User: What is the target, and where does the binder sit?

Target sequence: SAFPVHAAFEKDFLVQLVVVDLNDSMDQVAEKVAYHCVNRRVAPREGVMRVRKHRSTELFPRDMTIAESGLNPTEVIDVVFEE

Starting minibinder, 94 residues: SDEEKVKEINKLLSDEELYEENPDIYDKLDQKIIKEINKIFEENGKPFDDESREELREVQLNGSFKNVPDSIKEILKKVFGKIYEIIKKFLGIN

Advisor: It is the gamma subunit of the toluene-4-monooxygenase hydroxylase from Ectopseudomonas mendocina. The site includes its Lys11–Val15 loop, neighbouring strands, Tyr35, His36, Arg40, Arg41, His54 and Arg55. All structures and outcomes here are computed, not measured.

User: Is the design a worse binder after p.Asn38Ile and p.Glu55Lys?

Advisor: Yes, it is predicted to bind far worse. Neither original residue steadily touches the target, and the variant cannot be placed reliably, so contacts offer no explanation. The starting design remains the parent, meaning the best so far.

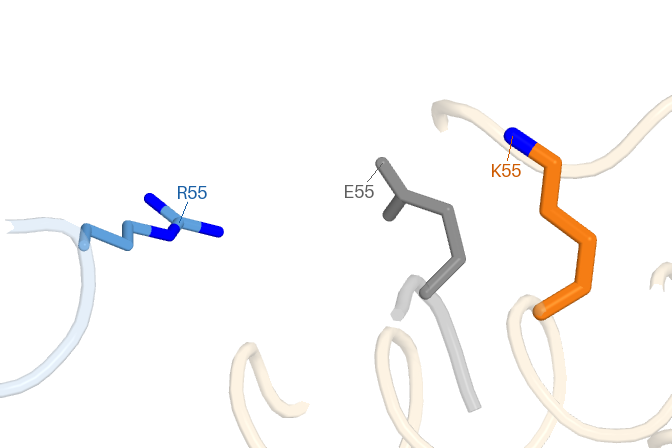
Binder p.Glu55Lys near target Arg55, with the old side chain gray, the new orange and the target blue. Only one of the repeated predictions is pictured each time, with dashes for its possible hydrogen bonds; only those that persist from model to model count as bonds in the text.

User: Would p.Lys35Glu with p.Leu61Ile hurt the binder's grip?

Advisor: No, predicted binding improves greatly, and both carry forward. Binder position 35 makes no lasting contact, while Ile61, like leucine, rests against target Val15, His54 and Val76. Its branching may fit that patch better, but this step isolates neither substitution.

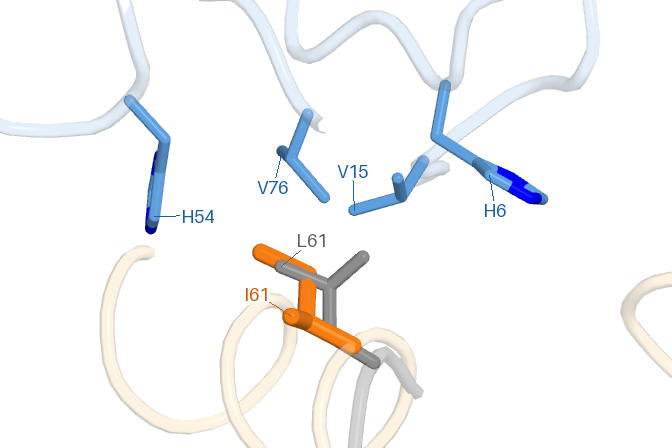
Binder p.Leu61Ile with target His6, Val15, His54 and Val76.

User: Would p.Asp50Tyr with p.Arg53His bind better or worse than the parent?

Advisor: Far worse, by prediction. Binder Tyr50 still touches target Lys11 but lacks aspartate's salt bridge. His53 meets target Phe13, giving up arginine's contacts with Lys11 and Asp12, including a backbone hydrogen bond. Losing these polar links plausibly loosens the hold on the loop.

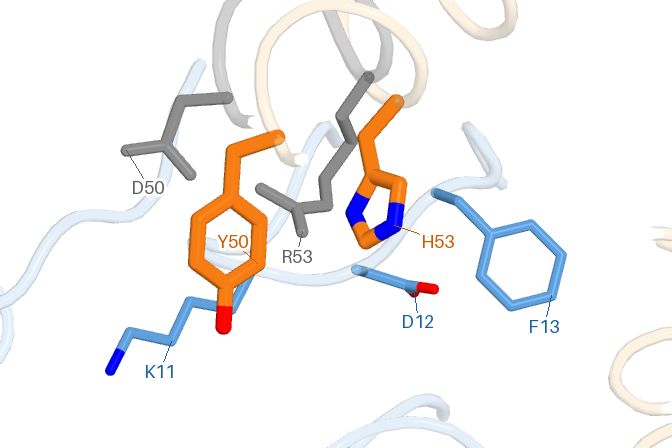
Binder p.Asp50Tyr and p.Arg53His with target Lys11, Asp12 and Phe13.

User: Do p.Arg57Pro and p.Ile61Leu compromise binding?

Advisor: Yes, severely in the model. Binder Pro57 still touches target Phe13 and Val15, but loses arginine's contact with Ala8 and hydrogen bonds to the Phe9 and Asp12 backbone. Proline may also distort its helix. Leu61 keeps the same neighbours while undoing an accepted substitution, so either could contribute.

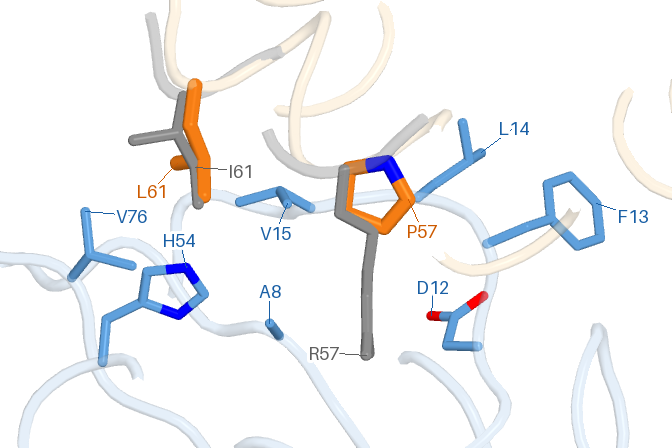
Binder p.Arg57Pro and p.Ile61Leu with target Ala8, Asp12, Phe13, Val15, His54 and Val76.

User: Is binding worse after p.Ile33Leu and p.Arg57Met?

Advisor: Probably, though the prediction is uncertain. Binder residue 33 touches target Phe13 either way. Met57 lies along target Ala8 and Asp12 through Val15 without arginine's hydrogen bonds, suggesting that nonpolar contact may not replace them.

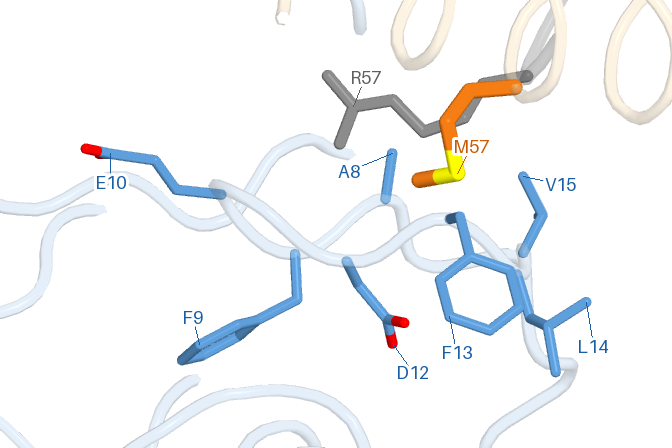
Binder p.Arg57Met with target Ala8, Phe9 and Asp12 through Val15.

User: Would p.Ser14Phe with p.Gln60Ile hurt the grip?

Advisor: Yes, predicted binding weakens greatly. Binder Phe14 leans on target Leu14, Val15 and Gln16, where serine only grazes the surface. Ile60 keeps contact with target Leu14, but cannot make glutamine's hydrogen bonds to the Phe13 and Val15 backbone, a likely cost.

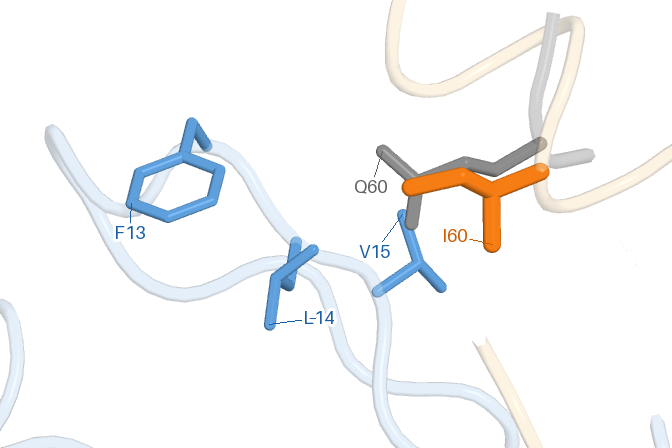
Binder p.Gln60Ile with target Phe13, Leu14 and Val15.

User: Would p.Asn10Val with p.Asp24Glu bind better or worse?

Advisor: Better, by prediction, making this the parent. Binder Val10 only brushes target Leu14 and Val15, dropping asparagine's hydrogen bond to the Val15 backbone. Position 24 has no stable target partner before or after. These contacts do not explain the gain.

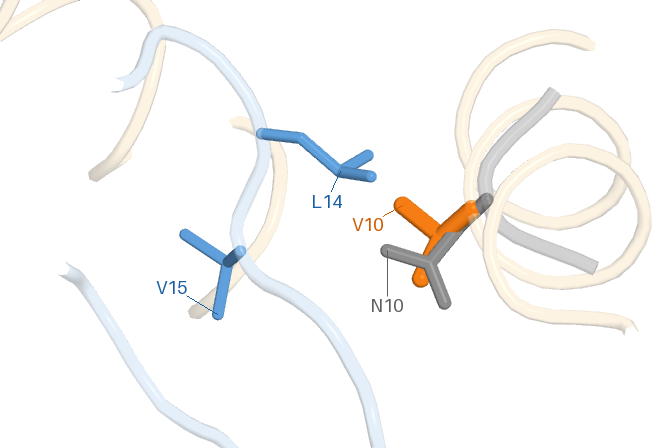
Binder p.Asn10Val with target Leu14 and Val15.

User: Do p.Asn38Ile and p.Ile86Leu compromise binding?

Advisor: No, they are a predicted improvement, and both carry forward. Neither position steadily contacts the target, so the effect may be indirect: among other shifts, binder Leu13 gains a backbone hydrogen bond to target Gln16, and binder Phe48 meets target Phe13. Tolerating Ile38 here casts suspicion on p.Glu55Lys in the first step, although the parent differs.

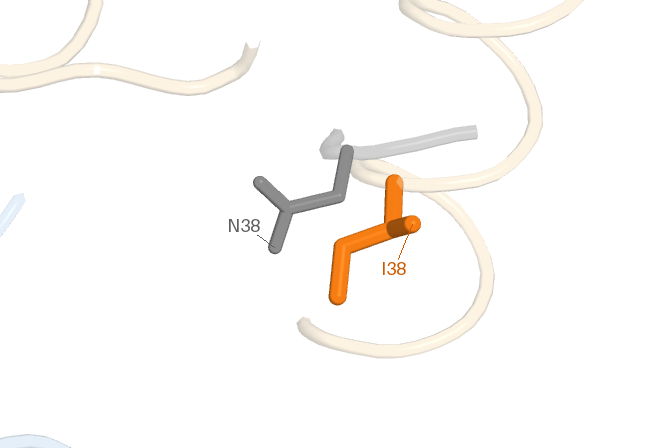
Binder p.Asn38Ile, with no target residue close enough to draw.

User: Is the design a worse binder after p.Gln60Ile and p.Ile61Thr?

Advisor: Yes, it is predicted to bind worse. Binder Ile60 again forfeits the hydrogen bonds to the target loop. The smaller, polar Thr61 leaves target His54 and only skims Val15 and Val76, probably underfilling that patch.

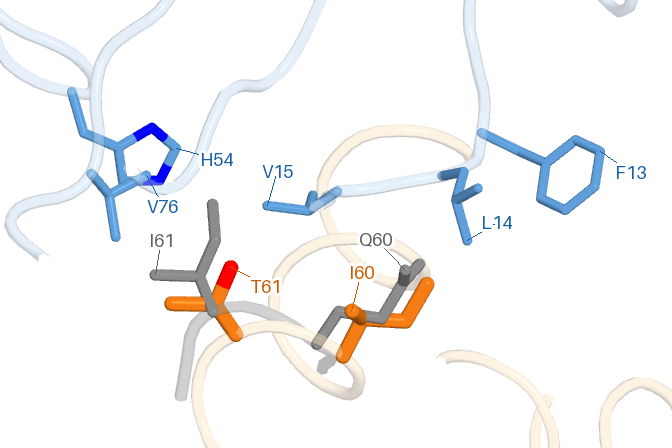
Binder p.Gln60Ile and p.Ile61Thr with target Phe13 through Val15, His54 and Val76.

User: Would p.Tyr19Phe with p.Arg53Tyr hurt the grip?

Advisor: Yes, modelled binding falls sharply. Binder Phe19 keeps tyrosine's contacts with target Tyr35 and Arg40. Tyr53 still touches target Lys11 and Phe13, adds Asp12 and removes a positive charge beside Lys11. That hardly explains the drop, though losing the binder's Leu13 hydrogen bond and Phe48 contact may matter.

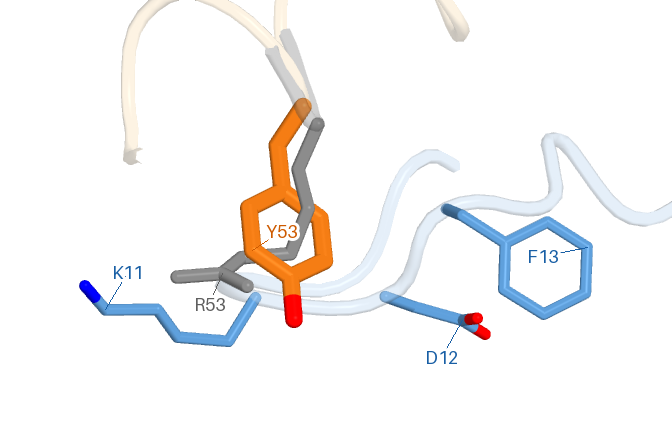
Binder p.Arg53Tyr with target Lys11, Asp12 and Phe13.

User: Would p.Arg53Met with p.Glu58Asp bind better or worse?

Advisor: Worse, in the prediction. Binder Met53 touches target Lys11, Asp12 and Phe13, again removing the like charge without a net benefit for the pair. Asp58 keeps the salt bridge to target Arg55 but loses the hydrogen bond to His54, perhaps because it is shorter.

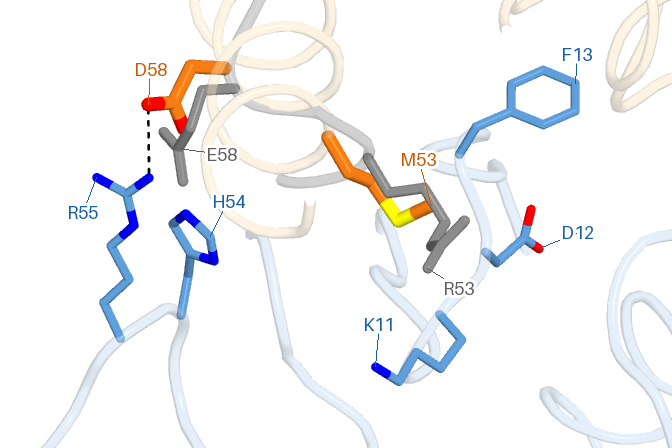
Binder p.Arg53Met and p.Glu58Asp with target Lys11 through Phe13, His54 and Arg55.

User: Do p.Ser14Phe and p.Gln60Ile compromise binding in the current parent?

Advisor: Yes, the predicted loss is again large. Binder Ser14 now hydrogen-bonds to the target Leu17 backbone, and phenylalanine trades that for broader contact with target His6 and Val15 through Leu17. Ile60 also loses its hydrogen bonds, and the added bulk apparently cannot compensate.

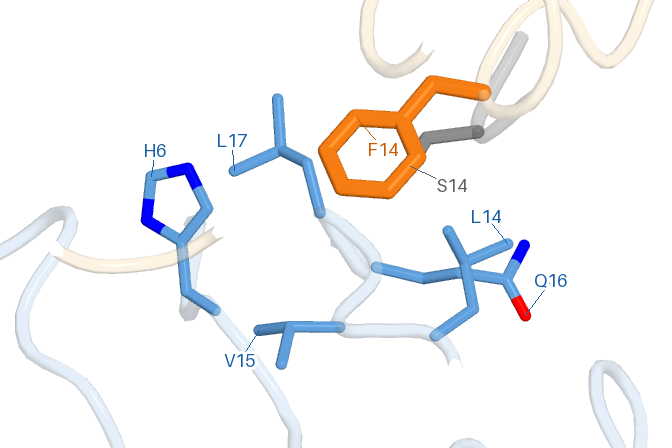
Binder p.Ser14Phe with target His6 and Leu14 through Leu17.

User: Is binding worse after p.Val10Phe and p.Asp30Glu?

Advisor: No, predicted binding is about the same, so the parent stays. Binder Phe10 settles against target His6 and Val15 through Leu17, a surface valine scarcely reaches. Glu30 preserves the salt bridges to target Arg40 and Arg41. Lost hydrogen bonds from binder Leu13 and Ser14 may offset the extra packing.

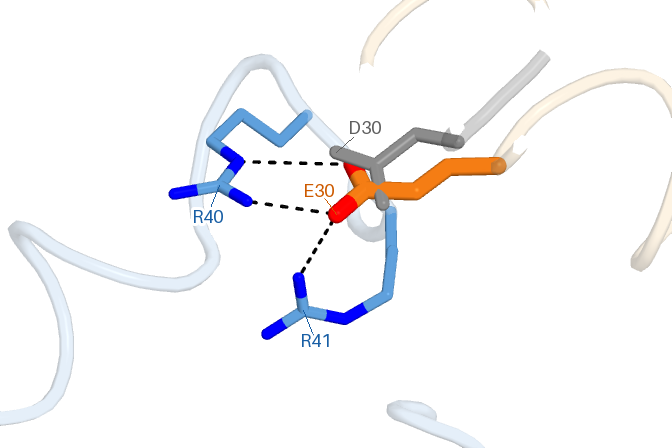
Binder p.Asp30Glu with target Arg40 and Arg41.

User: Would p.Ser14His with p.Asp30Gln hurt the grip?

Advisor: Yes, it is expected to weaken. Binder His14 keeps the hydrogen bond to the target Leu17 backbone and adds another to Val15. Neutral Gln30 hydrogen-bonds to target Arg41 but loses the salt bridges to Arg40 and Arg41, plausibly the greater cost.

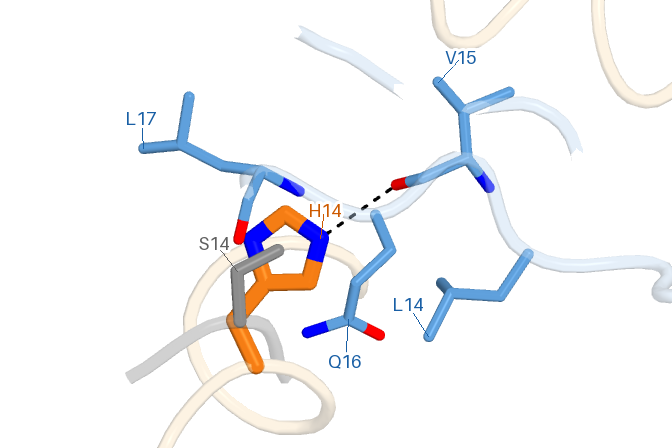
Binder p.Ser14His with target Leu14 through Leu17.

User: Which design is best overall?

Advisor: The one carrying p.Asn10Val, p.Asp24Glu, p.Lys35Glu, p.Asn38Ile, p.Leu61Ile and p.Ile86Leu. It is predicted to bind far better than the start, with a confidently modelled interface.

Final sequence: SDEEKVKEIVKLLSDEELYEENPEIYDKLDQKIIEEIIKIFEENGKPFDDESREELREVQINGSFKNVPDSIKEILKKVFGKIYELIKKFLGIN

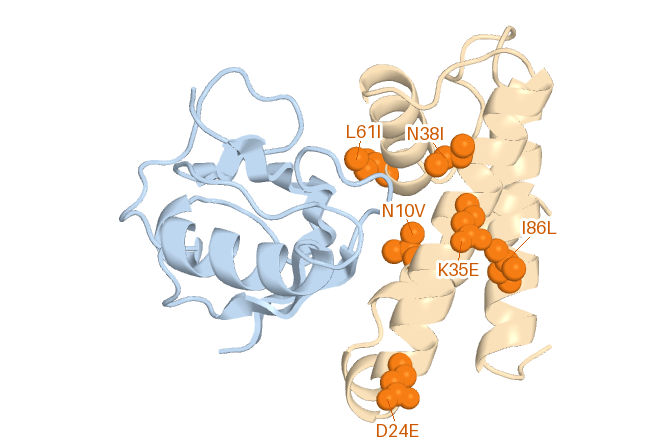
The final complex, with the target pale blue, the binder pale orange and substituted side chains as orange spheres.

User: What does this target want from a binder?

Advisor: The predictions favour nonpolar side chains around target Phe13, supplied by binder Ile33, Ile34, Ile37, Phe48 and Leu56, with Ile61 against target Val15 and Val76. They also favour hydrogen bonds to the target backbone from binder Ser14, Arg57 and Gln60. Acidic binder residues match the target's positive charges: Asp30 or Glu30 for Arg40 and Arg41, Asp50 for Lys11, and Glu58 for Arg55.

On the binder, they argue against trading those polar links for nonpolar bulk, replacing Arg53, or placing proline at 57, threonine at 61 or possibly lysine at 55. Since every step pairs substitutions, these individual preferences remain inferences.